The binder, a nanobody, covered a largely helical face of a transposon-transfer assisting protein from Lachnospiraceae, where nonpolar side chains lay between acidic stretches.

Target sequence: MRCISLNHDELMIIGCFYEGSKEETILLLEDTMNVLKEVRMDESDDEMIQMLETAIEKLKKMDEATFASLDLQKYLNDLQEDQKND

Starting nanobody: DVQLQESGGGLVQAGGSLRLSCAASGSSSPILVRGWWRQAPGKEREFVARIVLTRVTRLADSVKGRFTISIDSAENTLALQMNRLKPEDTAVYYCFALLLSLYWGQGTQVTVSS

The two are predicted to dock like this:
């Protein structure tokens, strides 16, 4: 399978959920999504669920070489400048 | 909007311990991930630890076995227990929280003297 393009939100999610391997990261994301579905309270929870689903789908289509090439530590380090103010 | 407030920093001798706390307010949605980054003088920020919801933790290799991350569900506060501190742990420690966006606290200074 091919090049999978990840957007900012997907990289943020994958970076924060990173668990050492693609498969373990997917499992943690799936478990978290299932918990969020059970405690859902409003539309922002639906948006978070959708973001998790998209990240999981893309990770499942991604080959191991592509996953290993992601510089998640650097990406998370750079997220400081993407703060929400005001 | 989520606001994060750190506390518990200070000056400690090498080999000592400190416990950092981070209180989150303003959230009506579950916080998916909470954690800590740190920045030493003249260096880029580096990951320290994070916890997913209240359950699954990950720590940086440099702090494994010495630091523990947890959430006090009764107080809804994030904690970082730092044991066997080294001068290399000297930094400003920042709390972060992930919801739809990534939110950061203002930081708390930890200084470890040799």

All structures were computed, and effects on binding were inferred from those models rather than measured. Numbering ran sequentially along each chain, with no antibody scheme. Each design was built on, and compared with, the best one so far, called the parent.

## Design 1: S28I+V33F

In the binder's CDR1, S28 grazed the target's M41 and D42, and V33 rested on its C16 and F17. In a word, the prediction was worse, and by far. The complex could not be modelled reliably. Phenylalanine may have been too large for the valine's space, though its effect was not isolated.

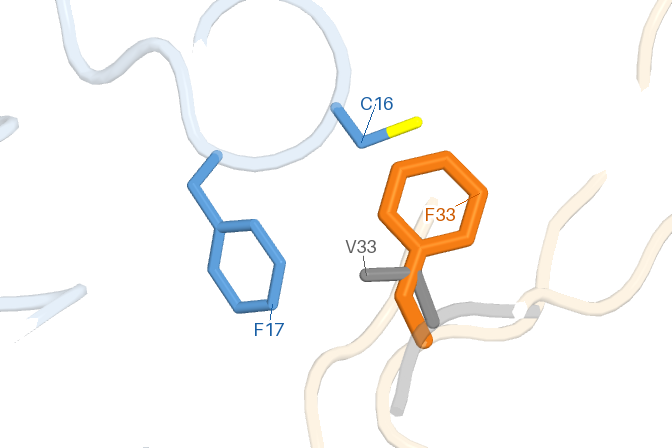
V33F beside the target's C16 and F17, with the old side chain in gray, the new in orange and target residues in blue. Dashes in these pictures mark polar contacts in a single prediction; the description keeps to bonds found in a majority of the models.

## Design 2: R58G+L100F+S101P

R58 in CDR2 lay against the target's Y18. In CDR3, L100 met the target's E47 and M48, and S101 brushed its M12. The binder bearing these replacements was predicted to underperform the parent. Its placement was uncertain, but losing the arginine side chain or constraining CDR3 could have contributed.

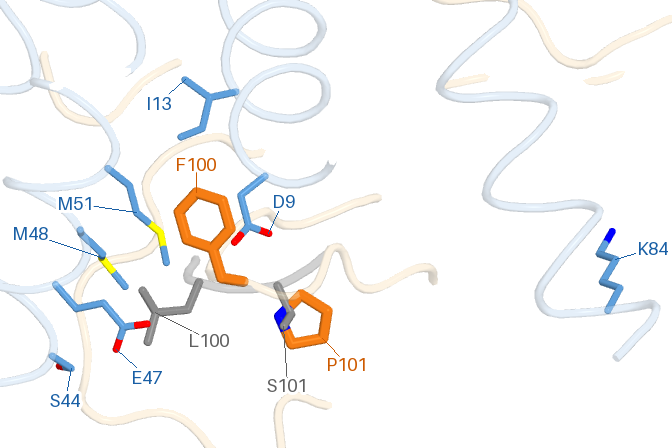
L100F and S101P near the target's I13, E47, M48 and M51.

## Design 3: S29K+R55V+R58I

The binder's S29 hydrogen-bonded to the target's S44, R55 skimmed the target's D31 and V35, and R58 lay on its Y18. Against the parent, the computed result was weaker. No dependable model emerged to show why.

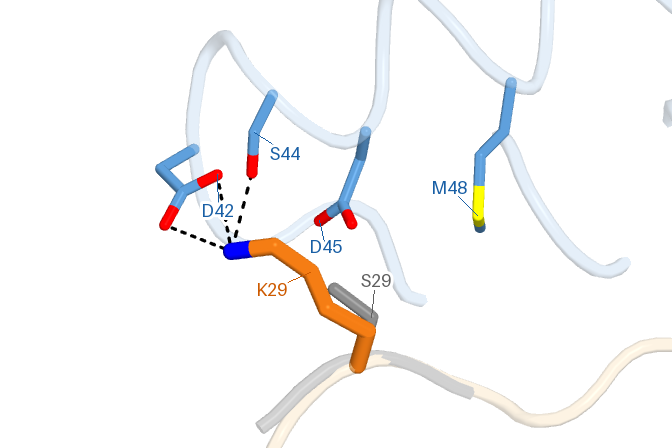
S29K near the target's D42, S44, D45 and M48.

## Design 4: S29K+R58K+L102W

Again the replacements took away S29, bonded to the target's S44, and R58, beside its Y18. L102 in CDR3 had touched the target's M12 and L79. According to the model, the set decreased binding. The binder found no clear position, and keeping a positive charge at 58 was not enough to rescue this combination.

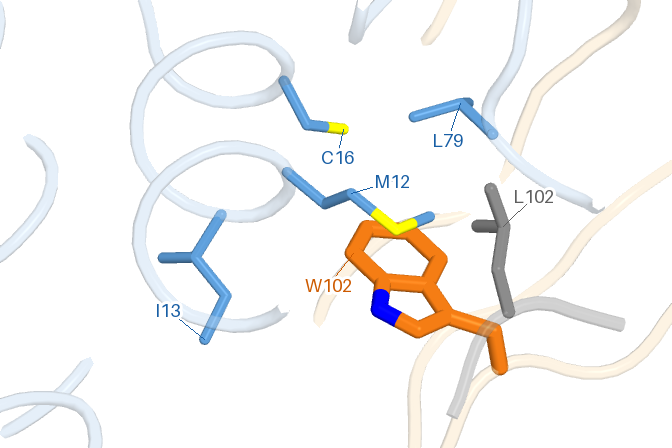
L102W with the target's M12, I13, C16 and L79.

## Design 5: R55G+F96L+L100P

R55 had only light contact with the target's D31 and V35, as did F96 with its C16, while L100 sat against its E47 and M48. The one-word prediction was better, by a large margin, and this became the parent.

P100 lay on the target's M48 and M51, L96 grazed its L79, and G55 made no lasting contact. Binder L32 gained the target's F17. Framework W37 exchanged contact with the target's N77 for L79 and hydrogen-bonded to the backbone of its L76. Proline may have steadied CDR3 against the methionines, and glycine may have eased the CDR2 turn, but the credit belonged to all three replacements jointly.

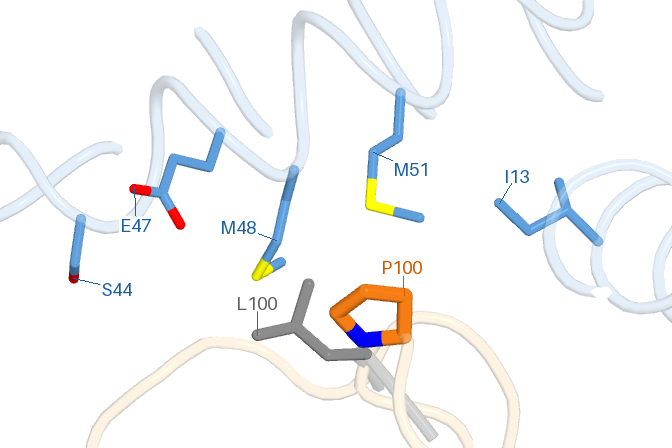
L100P beside the target's E47, M48 and M51.

## Design 6: T54V+T57R+Y103N

In CDR2, T54 rested on the target's D31 and T32, and T57 just reached its E19. Y103 in CDR3 had no consistent partner. This binder was predicted to fall far short of the parent. Without a trustworthy model the cause stayed open, although valine removed a hydroxyl from a polar patch.

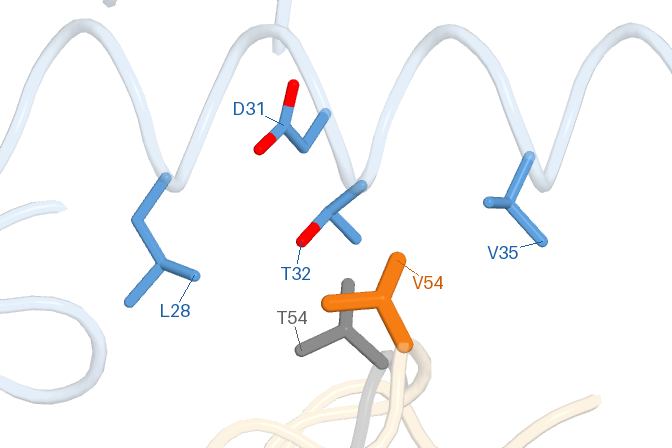
T54V near the target's L28, D31, T32 and V35.

## Design 7: R58Y+L98V

R58 lay along the target's Y18, and L98 in CDR3 covered its M12, I13 and C16. Compared with the parent, predicted binding was far weaker. Y58 kept the contact and added hydrogen bonds to the target's Y18 backbone and E19, but V98 hardly reached the target's M12 and I13. The new bonds probably could not offset thinner nonpolar packing or the loss of a positive charge near a glutamate.

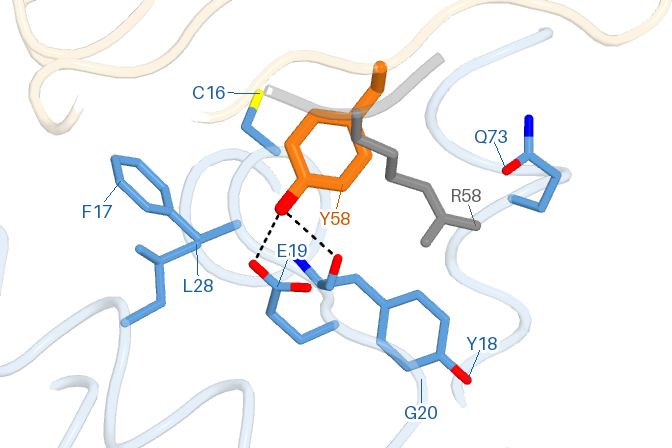
R58Y with the target's F17, Y18 and E19.

## Design 8: R50L+R58L+P100V

R50 in CDR2 hydrogen-bonded to the backbone of the target's C16 and Y18 and formed a salt bridge with its E19. R58 touched the target's Y18, and P100 its M48 and M51. The model indicated a sharp drop in binding and gave no reliable arrangement. Leucine could make none of R50's polar bonds, a plausible cause among the three.

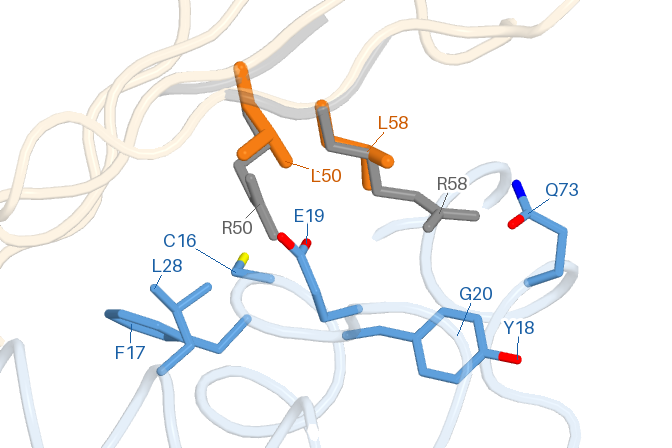
R50L and R58L, laid onto the parent's pose, near the target's C16, Y18 and E19.

## Design 9: S29E+L32I+T54H

S29 by now only skimmed the target's S44, D45 and M48. Binder L32 nestled among the target's F17, M48 and L52, and T54 met its D31 and T32. Summed up, the prediction was worse, and greatly so.

I32 traded the target's L52 for L36, H54 added its V35, and E29 grazed its S44. Binder W37 lost its hold on the target's L76 backbone and L79. Glutamate beside an acidic stretch may have been repelled, and isoleucine may have sat less deeply than leucine.

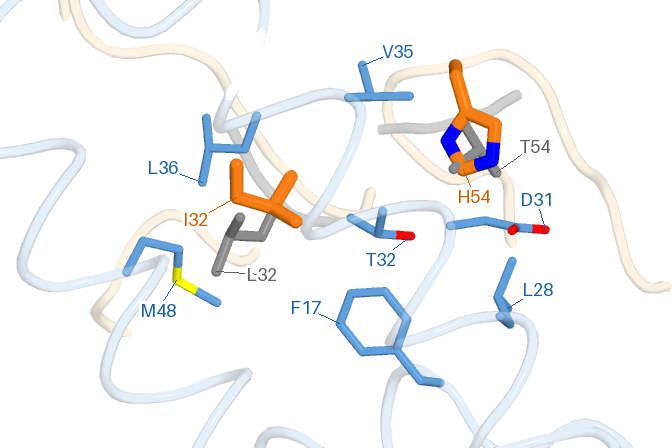
L32I and T54H among the target's F17, D31, T32, V35, L36 and M48.

## Design 10: P30N+L32Y+V56I

P30 touched the target's L36, L32 its F17, M48 and L52, and V56 its L28. The binder bearing these replacements was predicted to perform much like the parent.

The pose moved. N30 hydrogen-bonded to the target's D45, Y32 bonded to its S44 and D45, and I56 stayed on its L28. Y32 no longer met the target's F17 or L52, and the framework lost bonds to its L76 and N77, so gains and losses seemingly cancelled.

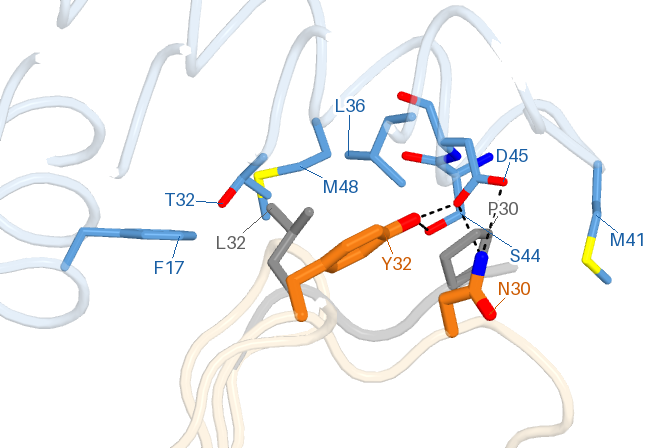
L32Y and P30N near the target's L36, S44, D45 and M48.

## Design 11: V33A+L98M

V33 rested on the target's C16 and F17, and L98 on its M12, I13 and C16. Relative to the parent, the modelled interaction was weaker. M98 kept all three partners, whereas A33 retained only the target's F17. Alanine probably left a gap, though methionine's flexibility could also have been a cost.

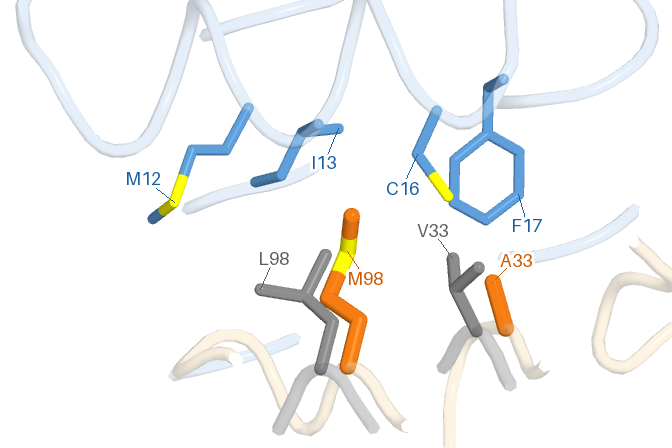
L98M and V33A over the target's M12, I13, C16 and F17.

## Design 12: S29A+P30I

S29 lightly touched the target's S44, D45 and M48, and P30 leaned on its L36. According to the model, binding was essentially unaffected. A29 had no steady partner, and I30 reached the target's V39 as well as L36. The serine had apparently contributed little in this parent, and position 30 accepted another nonpolar residue.

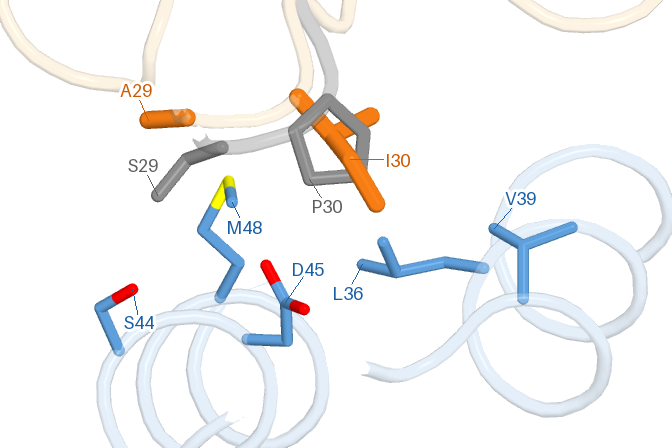
P30I and S29A near the target's L36, V39, S44 and D45.

## Design 13: L32M+P100Y

Binder L32 sat among the target's F17, M48 and L52, with P100 on its M48 and M51. The prediction, in a word, was neutral. M32 preserved the leucine's partners and added the target's L36, while Y100 lay on its S44 and M48. Flexible methionine seemed to fit the same hollow, and proline was not indispensable here.

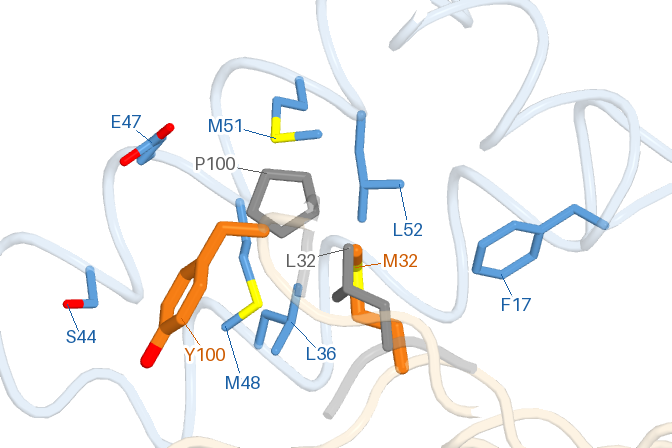
L32M and P100Y with the target's F17, L36, S44, M48 and L52.

## Design 14: L32F+P100W

The same two positions changed, L32 from its place by the target's F17, M48 and L52, and P100 from its M48 and M51. This binder was predicted to underperform the parent by a wide margin.

F32 gained the target's L36 but missed its L52, and W100 only brushed its M12 and M48. Framework contacts with the target's L76, N77 and L79 disappeared. Two rigid rings may have unseated the binder, without the compensating hydrogen bonds that Y32 had made.

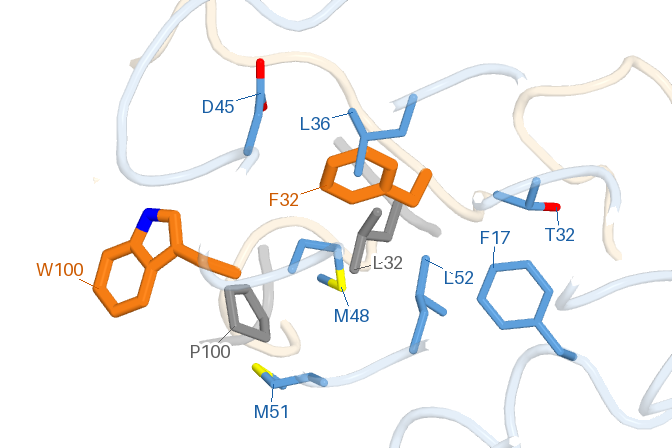
L32F and P100W near the target's F17, L36, M48, M51 and L52.

## Design 15: S29N+L102T

S29 sat loosely by the target's S44, D45 and M48, and L102 lay against its M12, L79 and E81. Against the parent, predicted binding was stronger, and both replacements were carried forward.

N29 hydrogen-bonded to the target's D42 and D45, and T102 made hydrogen bonds with its D82, one of them backbone to backbone. Binder P30 and L32 gained nonpolar contacts, while L98 left the target's M12 and I13 and P100 left its M48. The small polar residues may have secured two acidic edges of the site, though neither was tested alone.

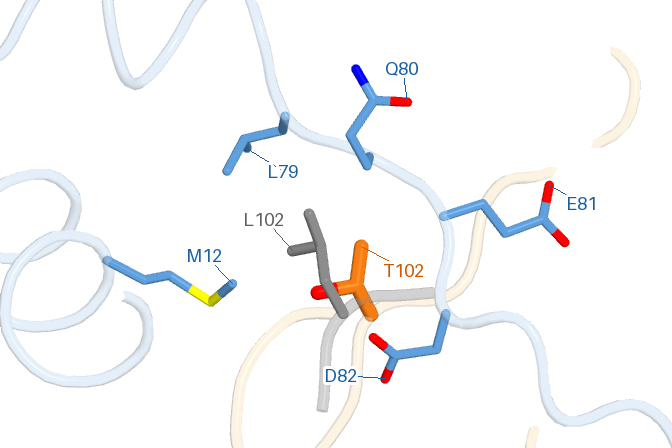
L102T beside the target's L79, E81 and D82.

## Design 16: S28R+L53K+L98M

S28 touched the target's M41, L53 in CDR2 covered its T32, V35 and L36, and L98 now lay on its L79. The model pointed to much decreased binding.

M98 reached the target's M12, I13, C16 and F17, but R28 found no regular partner, K53 lost the target's T32, and binder N29 lost both aspartate bonds. A charge on the mostly nonpolar patch and a disturbed CDR1 were likely costs.

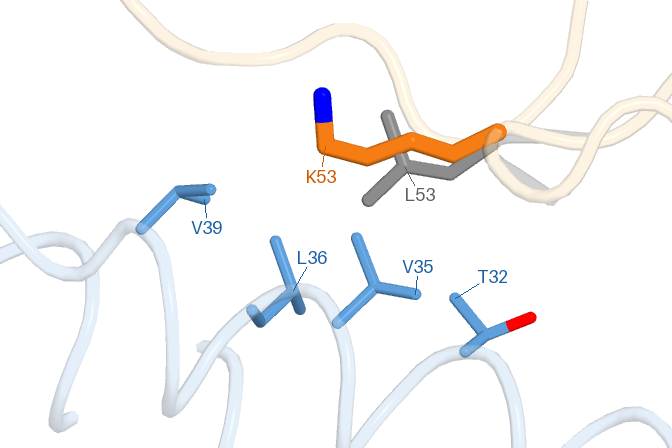
L53K against the target's T32, V35, L36 and V39.

## Design 17: N29I+L53T+S101H

N29 bonded to the target's D42 and D45, L53 lay over its T32, V35 and L36, and S101 grazed its D82. In short, the prediction was far worse. H101 gained a hydrogen bond to the target's D82, but I29 made no stable contact and T53 scarcely reached the target's T32. Isoleucine could not bond to the aspartates, and threonine was probably too short to cover the helix.

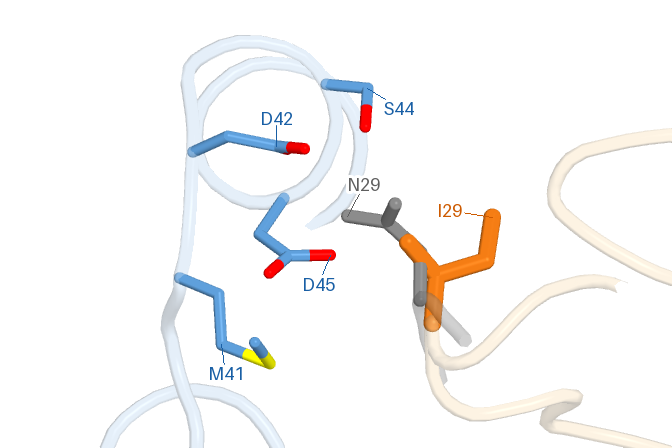
N29I near the target's M41, D42, S44 and D45.

## Design 18: N29R+V52I

N29 held the target's D42 and D45, and binder V52 sat on its F17 and L28. The binder bearing this pair was predicted to trail the parent by a long way.

I52 kept the same partners. R29 lay against the target's S44 without bonding to either aspartate, and binder P30 lost the target's V39 and D45. Arginine was perhaps too long for the site despite its complementary charge, although crowding by I52 was not excluded.

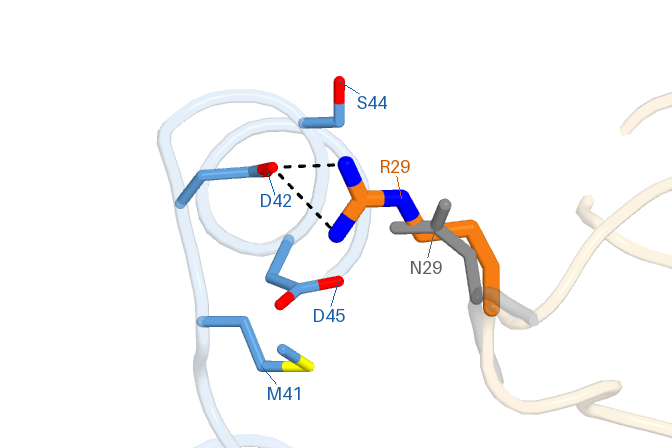
N29R near the target's D42, S44 and D45.

## Design 19: L53N+R58L+L99V

L53 covered the target's T32, V35 and L36, R58 lay on its Y18, and L99 in CDR3 met its M12, I13 and M48. Versus the parent, the computed result was far weaker.

N53 hydrogen-bonded to the target's T32 but gave up its V35 and L36. L58 and V99 made only glancing contacts, and binder N29 lost its aspartate bonds. Shorter side chains probably left too much nonpolar surface uncovered.

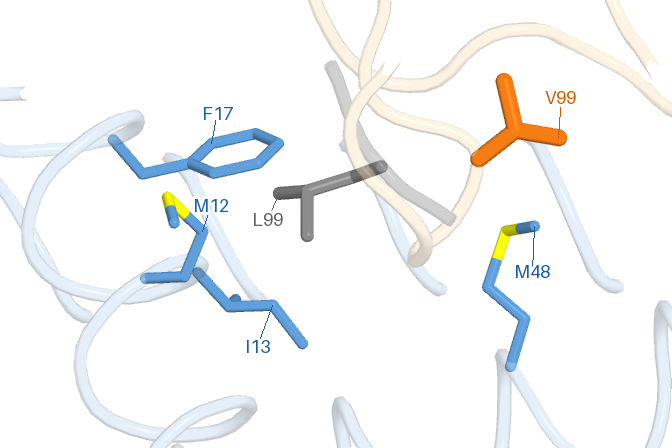
L99V with the target's M12, I13, F17 and M48.

## What the predictions favored

The best binder was design 15, which carried R55G+F96L+L100P and S29N+L102T. It was predicted to bind far better than the start, with a confidently modelled interface.

Final sequence: DVQLQESGGGLVQAGGSLRLSCAASGSSNPILVRGWWRQAPGKEREFVARIVLTGVTRLADSVKGRFTISIDSAENTLALQMNRLKPEDTAVYYCLALLPSTYWGQGTQVTVSS

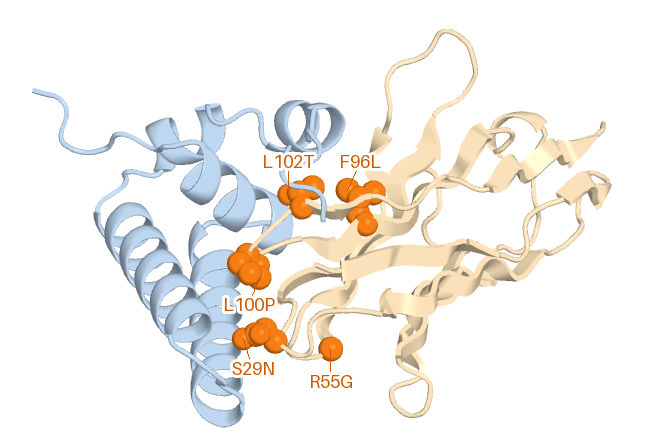
The whole final complex, with the target in pale blue, the binder in pale orange and the side chains that differ from the start as orange spheres.

The predictions favored medium-sized nonpolar side chains over the middle of the site. Binder position 32 suited leucine or methionine against the target's F17, L36, M48 and L52. Valine at 33 covered the target's C16 and F17, leucine at 53 its V35 and L36, and leucines at 98 and 99 its L79, M12, I13 and M48. Proline at 100 and glycine at 55 came with the largest gain, while positions 30 and 100 tolerated some alternatives.

Around the edges, the models preferred polar groups of the right reach: asparagine at 29 for the target's D42 and D45, threonine at 102 by its D82, and arginine at 50 for its C16 and Y18 backbone and E19. Framework W37 and F47 held the target's L76 to L79 stretch. Every design that replaced R58 fared worse, though always alongside other replacements.

Since replacements came in groups, the cautions are inferences too. The predictions argued against shrinking 33, 53, 98 or 99, against phenylalanine at 33 or paired with tryptophan at 32 and 100, and against long charged residues at 29, even beside an acidic loop. Extra hydrogen bonds did not rescue designs that gave up nonpolar packing in the middle of the site and left it uncovered.